Q: The target is the probable transcription termination protein NusA from Candidatus Thermoplasmatota, possibly a single domain of it.

Target sequence: MADIRFNEETLRYVSLFQRVTRSTVKDCLDTPEGIIFVVSQGEGGKAIGRGGKNVSRLKDTLNKDVHVIEYSPIPEQFLRNIFRSYKIKSVEIEKMEKGMHATVSVDAVQKGMAIGRDARNLRIAQELMSRHHKIDSVSIA

Starting nanobody, numbered sequentially along the chain: QVQLVESGGALVQPGGSLRLSCAASGFTLKYYLSRWYRQAPGKEREWVAGMFPLKDSASYEDSVKGRFTISRDDARNTVYLQMNSLKPEDTAVYYCNVRLSRDYWGQGTQVTVSS

A: All structures and binding effects here are predictions, and none of these binders has been made or tested.

Q: What does Y31H/P53D/S101R do to the binder?

A: It scores far below the start, with no reliable pose. Originally, Y31 in CDR1 lies against target I115, A119 and L122, P53 in CDR2 rests on target S137, and S101 in CDR3 grazes target A141. More polar side chains may suit the first two sites poorly, but their effects cannot be separated.

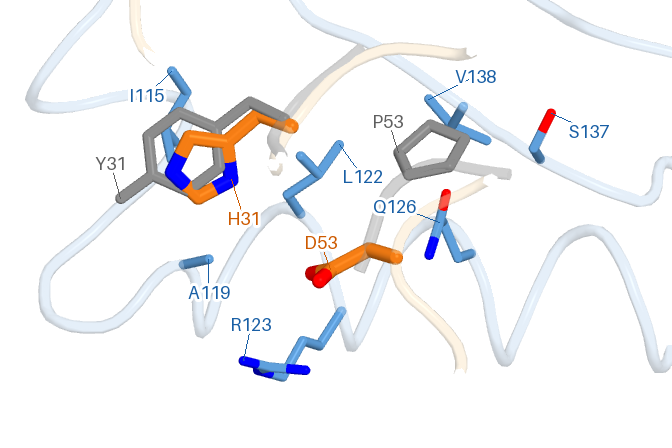
Y31H and P53D, overlaid on the earlier pose near target I115, L122 and S137, with old side chains gray, new ones orange and target residues blue. In every panel, a dashed line is a polar contact in that particular model; a bond that most other predictions lack is treated as absent in the text.

Q: What about R99Y?

A: It is predicted to destabilize the complex greatly. R99 in CDR3 forms a salt bridge with target E94, and with tyrosine no dependable pose emerges. This acidic patch probably needs a positive partner.

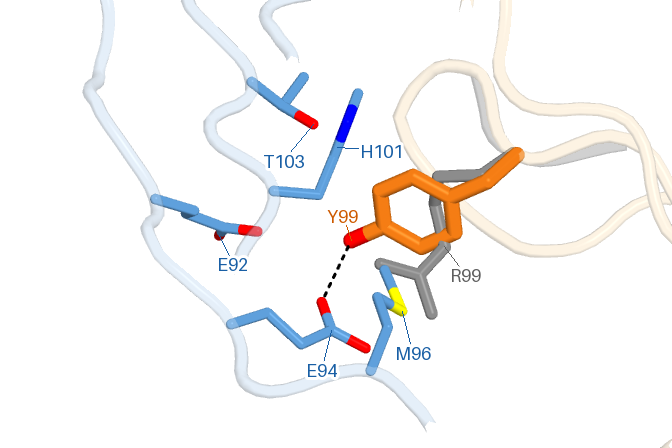
R99Y beside target E92 and E94.

Q: And Y32I?

A: This also scores far below the start. Y32 in CDR1 lies against target S139 and hydrogen-bonds to the backbone of target I140. Isoleucine leaves the pose uncertain, plausibly because it lacks tyrosine's reach and hydroxyl.

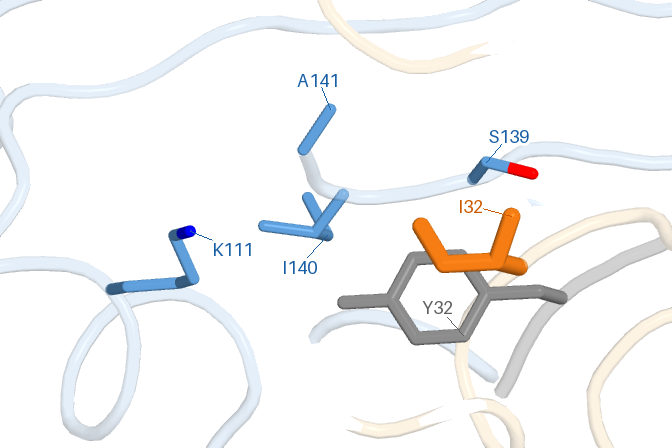
Y32I near target S139 and I140.

Q: How does R35L/F52R/L54M fare?

A: A large destabilization is predicted, with no clear pose. In CDR2, F52 covers target D136 and S137, while L54 nestles against target A119, L122 and R123. R35 in CDR1 only brushes target M96. Disturbing two CDR2 contacts may be costly, though no single replacement can be blamed.

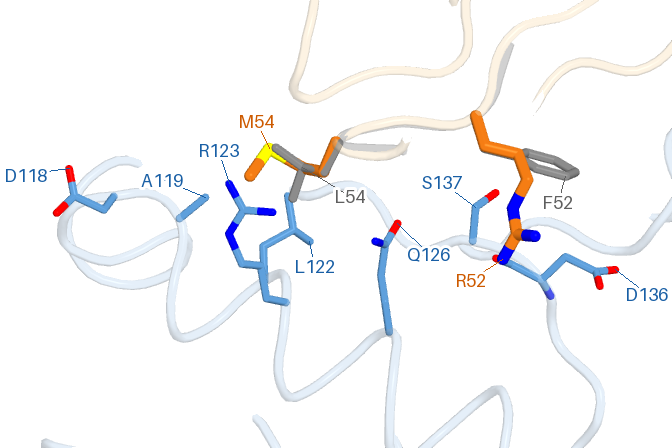
F52R and L54M, overlaid on the earlier pose near target L122, R123, D136 and S137.

Q: What follows from Y31L/S34T/D103N?

A: It is predicted to stabilize the complex greatly and becomes the running best. L31 keeps only target I115 of tyrosine's three partners, and binder positions 34 and 103 have no steady contact before or after. Elsewhere, binder P53 gains target H101, and binder R99 adds a salt bridge to target E92. The smaller leucine may let the nanobody settle differently, but the credit belongs to the set.

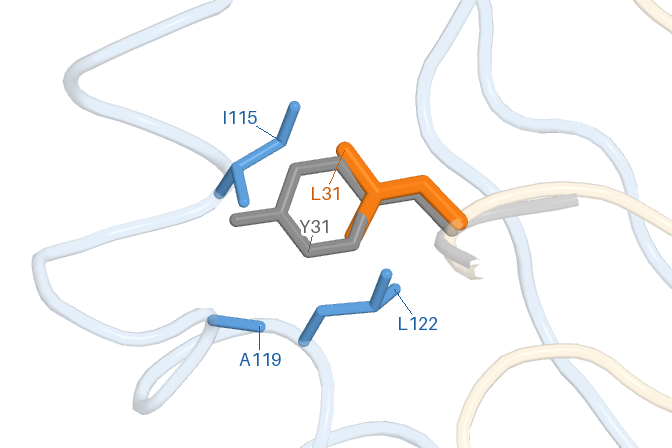
Y31L near target I115, A119 and L122.

Q: With those carried forward, what does L33G/R99Y do?

A: It scores far below the running best and has no trustworthy pose. Glycine removes the CDR1 side chain that meets target M96 and H101, and tyrosine removes the charge paired with target E92 and E94. Since R99Y is already damaging alone, this step says little about L33G.

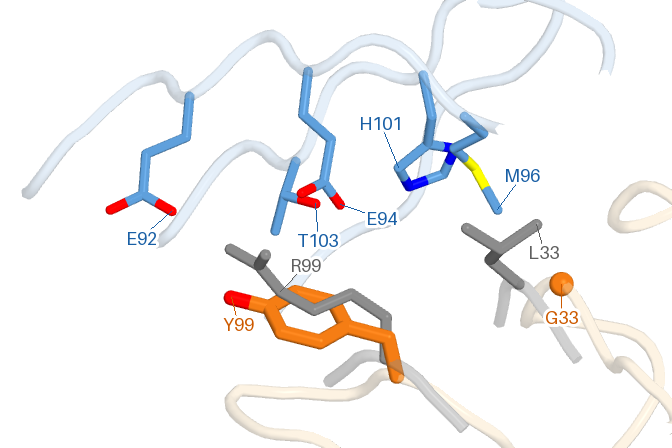
L33G and R99Y near target E92, E94, M96 and H101.

Q: What happens with Y32I/R35N/S59Y?

A: The complex is predicted to be much less stable, and its pose is unresolved. In the running best, Y32 also hydrogen-bonds to target K111, R35 skims target M96 and E97, and S59 in CDR2 touches target K98. The earlier result for Y32I suggests that it could account for the loss alone.

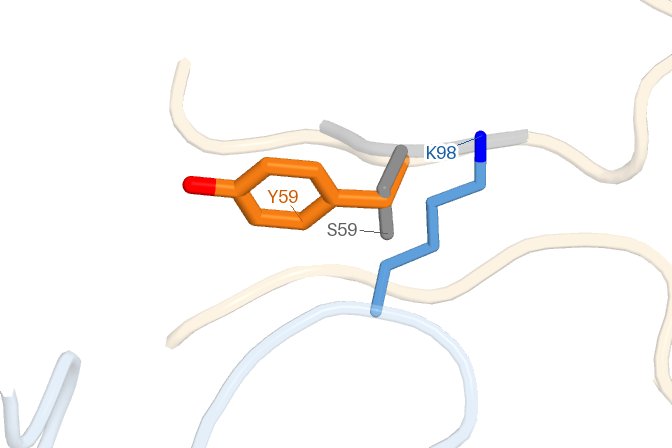
S59Y, overlaid on the earlier pose beside target K98.

Q: And Y32V/F52W?

A: This pair scores below the running best. V32 loses both hydrogen bonds and hardly reaches target S139. W52 keeps target D136 and S137 and spreads onto M96, K98 and G99. That broader contact apparently does not make up for the missing tyrosine.

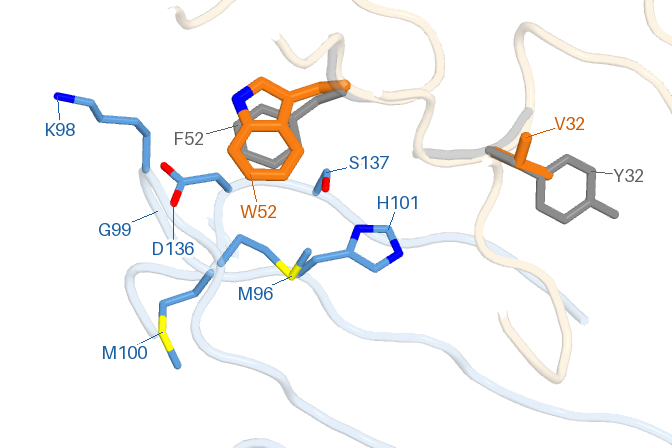
Y32V and F52W, with target M96, K98, D136 and S137 drawn.

Q: What does L54Y do by itself?

A: It is predicted to destabilize the complex sharply. Tyrosine retains target A119 and R123 but loses L122, although binder Y32 gains target A141. Leucine's compact, branched shape probably fits this helical surface better than a flat ring does.

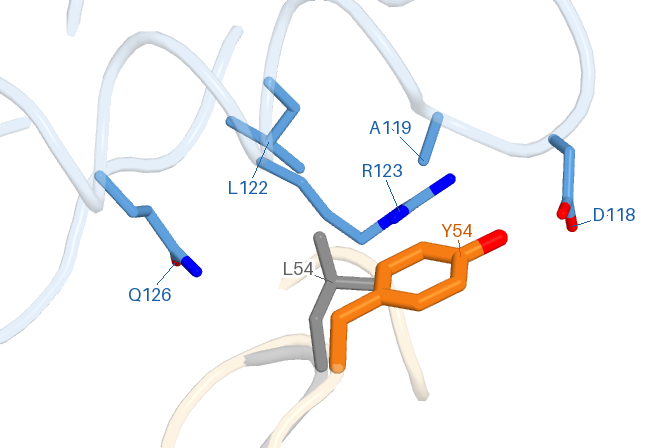
L54Y near target A119, L122 and R123.

Q: How about Y32P/L54G?

A: It scores far below the running best, without a convincing pose. Proline cannot make tyrosine's hydrogen bonds to target K111 and I140, and glycine has no side chain to set against target L122. Either loss could be responsible.

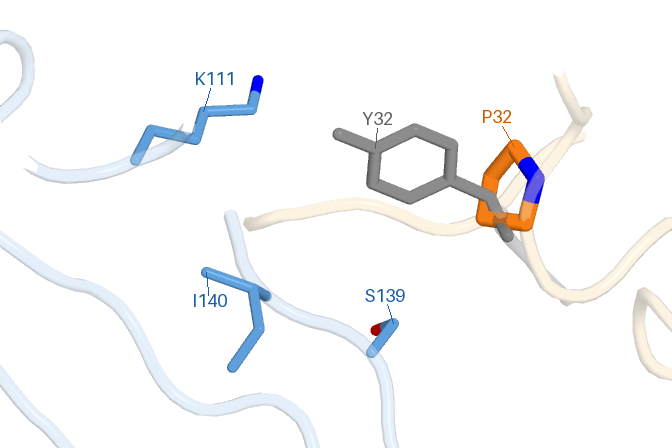
Y32P, overlaid on the earlier pose near target K111, S139 and I140.

Q: What comes of R99K/S101D?

A: The pair scores above the running best and takes its place. K99 preserves the salt bridges to target E92 and E94, so lysine can serve here as well as arginine. D101, like serine, only grazes target A141, and binder P53 loses target H101. These contacts do not explain the gain.

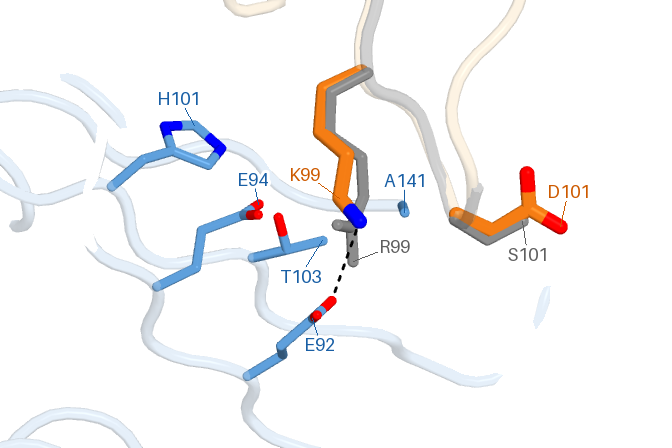
R99K and S101D near target E92, E94 and A141.

Q: On that background, what does F52A/L54W do?

A: It is predicted to destabilize the complex severely. A52 gives up target D136 and scarcely meets S137. W54 touches target D118, A119 and R123 but misses L122, as tyrosine did. A close approach between like charges, binder K30 and target R123, disappears, yet the design still suffers. A poorly fitting ring at 54 is a plausible cause, though alanine may contribute.

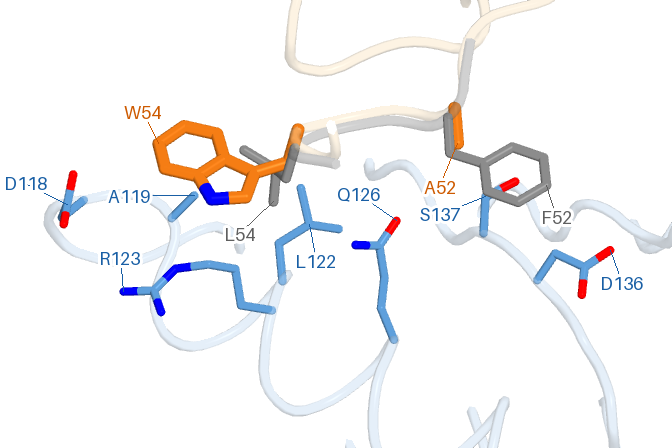
F52A and L54W near target A119, L122, R123 and S137.

Q: And F52P?

A: It is predicted to stabilize the complex and becomes the running best. P52 keeps target S137 but lets go of D136. Binder P53 regains target H101, and framework Y60 gains a backbone hydrogen bond to target K98. Proline restricts the backbone and may hold CDR2 in a shape that helps other residues make contact.

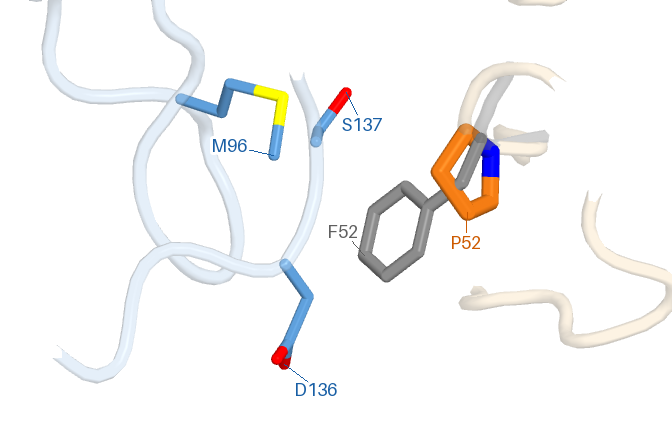
F52P near target M96, D136 and S137.

Q: With P52 kept, how does K30R/L31Y/T34M fare?

A: It scores below the running best. R30 still places a positive charge near target R123, Y31 adds target A119 to I115, and M34 has no steady contact. Binder K55 gains a salt bridge to target D136, while binder P53 loses target H101. The result fits a preference for leucine at 31 without isolating it.

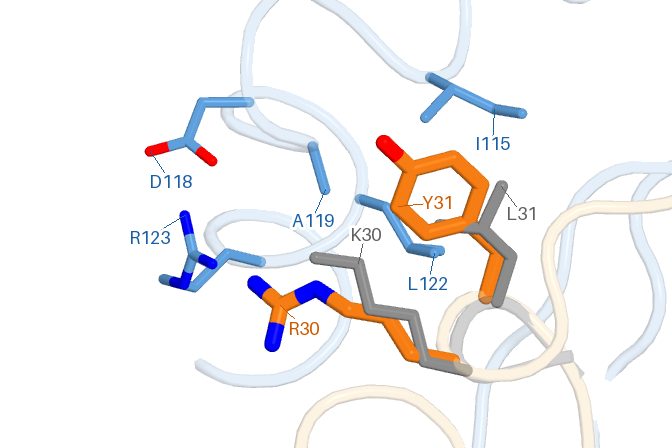
K30R and L31Y near target I115, A119 and R123.

Q: What about L31F/P53T/L100V?

A: A large destabilization is predicted, and no pose is reliable. In the running best, L31 meets target I115, and L100 in CDR3 lightly touches target T103 and A141. P53 rests on target H101 and S137, with a backbone hydrogen bond to Q126. The ring at 31 or a looser CDR2 could be at fault.

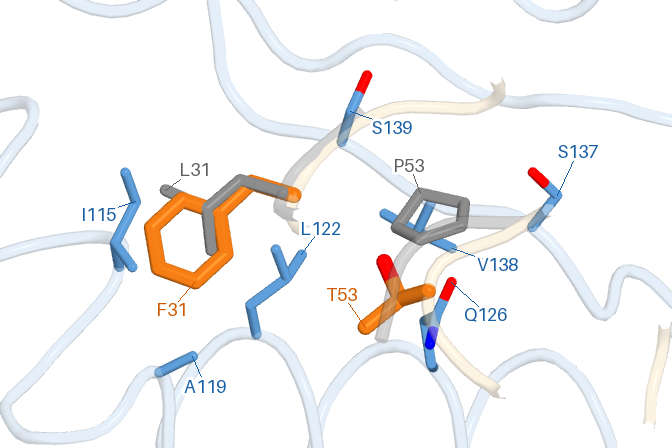
L31F and P53T, overlaid on the earlier pose near target I115, Q126 and S137.

Q: What does Y32L/P53F/K55H do?

A: It scores far below the running best, leaving the pose undefined. Leucine lacks the hydroxyl of Y32, and phenylalanine puts a bulky ring in place of P53. Histidine shortens K55, which lies against target Q126 and hydrogen-bonds to the backbone of target D136. Any of the three may matter.

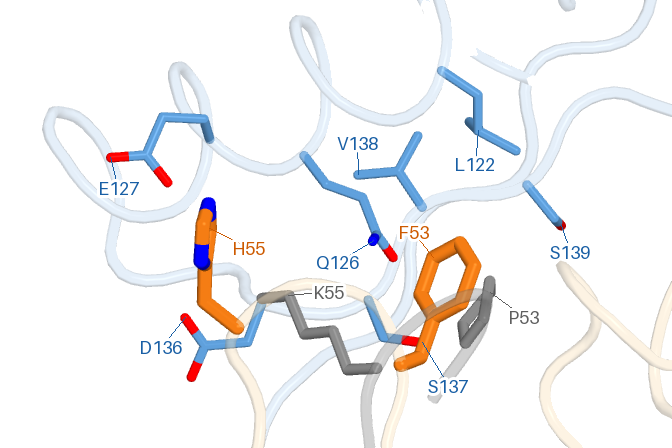
P53F and K55H, overlaid on the earlier pose near target Q126, D136 and S137.

Q: And Y32Q/L54R?

A: It is predicted to destabilize the complex greatly, again with no credible pose. Glutamine can hydrogen-bond but has no ring to lay against target S139. Arginine would bring positive charge next to target R123, where leucine offers a nonpolar surface. Both are plausible costs.

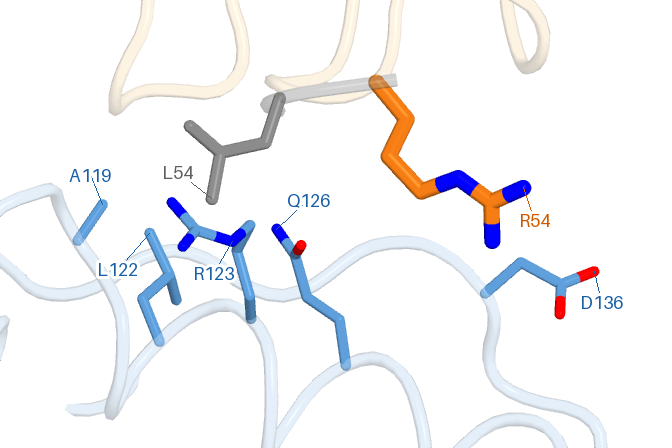
L54R near target A119, L122 and R123.

Q: Which design is best overall?

A: The one carrying Y31L/S34T/F52P/R99K/S101D/D103N scores far above the start, and its interface is predicted with confidence.

Final sequence: QVQLVESGGALVQPGGSLRLSCAASGFTLKLYLTRWYRQAPGKEREWVAGMPPLKDSASYEDSVKGRFTISRDDARNTVYLQMNSLKPEDTAVYYCNVKLDRNYWGQGTQVTVSS

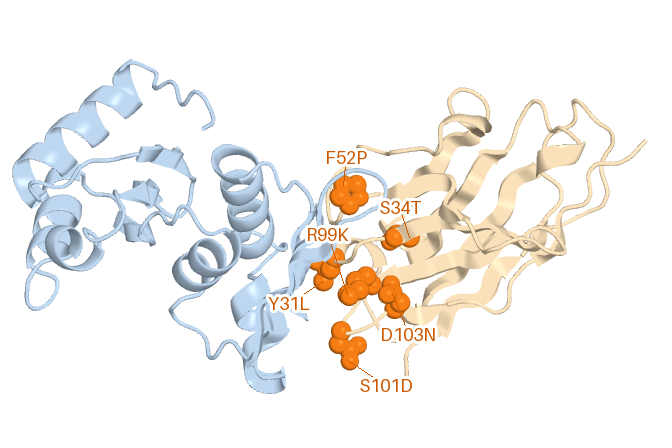
The final complex, with the target pale blue, the binder pale orange and side chains that differ from the start as orange spheres.

Q: What does this target want from a binder?

A: The predictions favor three anchors: tyrosine at 32 to reach target K111, S139 and I140, leucine at 54 against target A119, L122 and R123, and a positive side chain at 99 facing target E92 and E94. A single replacement at each can cause a large predicted loss.

Around them, proline is favored over phenylalanine at 52. Leucine at 31, beside target I115, and proline at 53, against target H101 and S137, also appear preferred, though only from combined replacements. The final model draws further support from binder L33 on target M96 and H101, binder K55 at target Q126 and D136, and binder R35, Y37, W47, Y60 and D62 around target E97 and K98.

The predictions argue against giving up Y32, putting an aromatic ring at 54 or removing the charge at 99. They also give little reason to add bulk merely to touch more of the target, since the favored side chains at 31 and 52 are smaller than those they replace.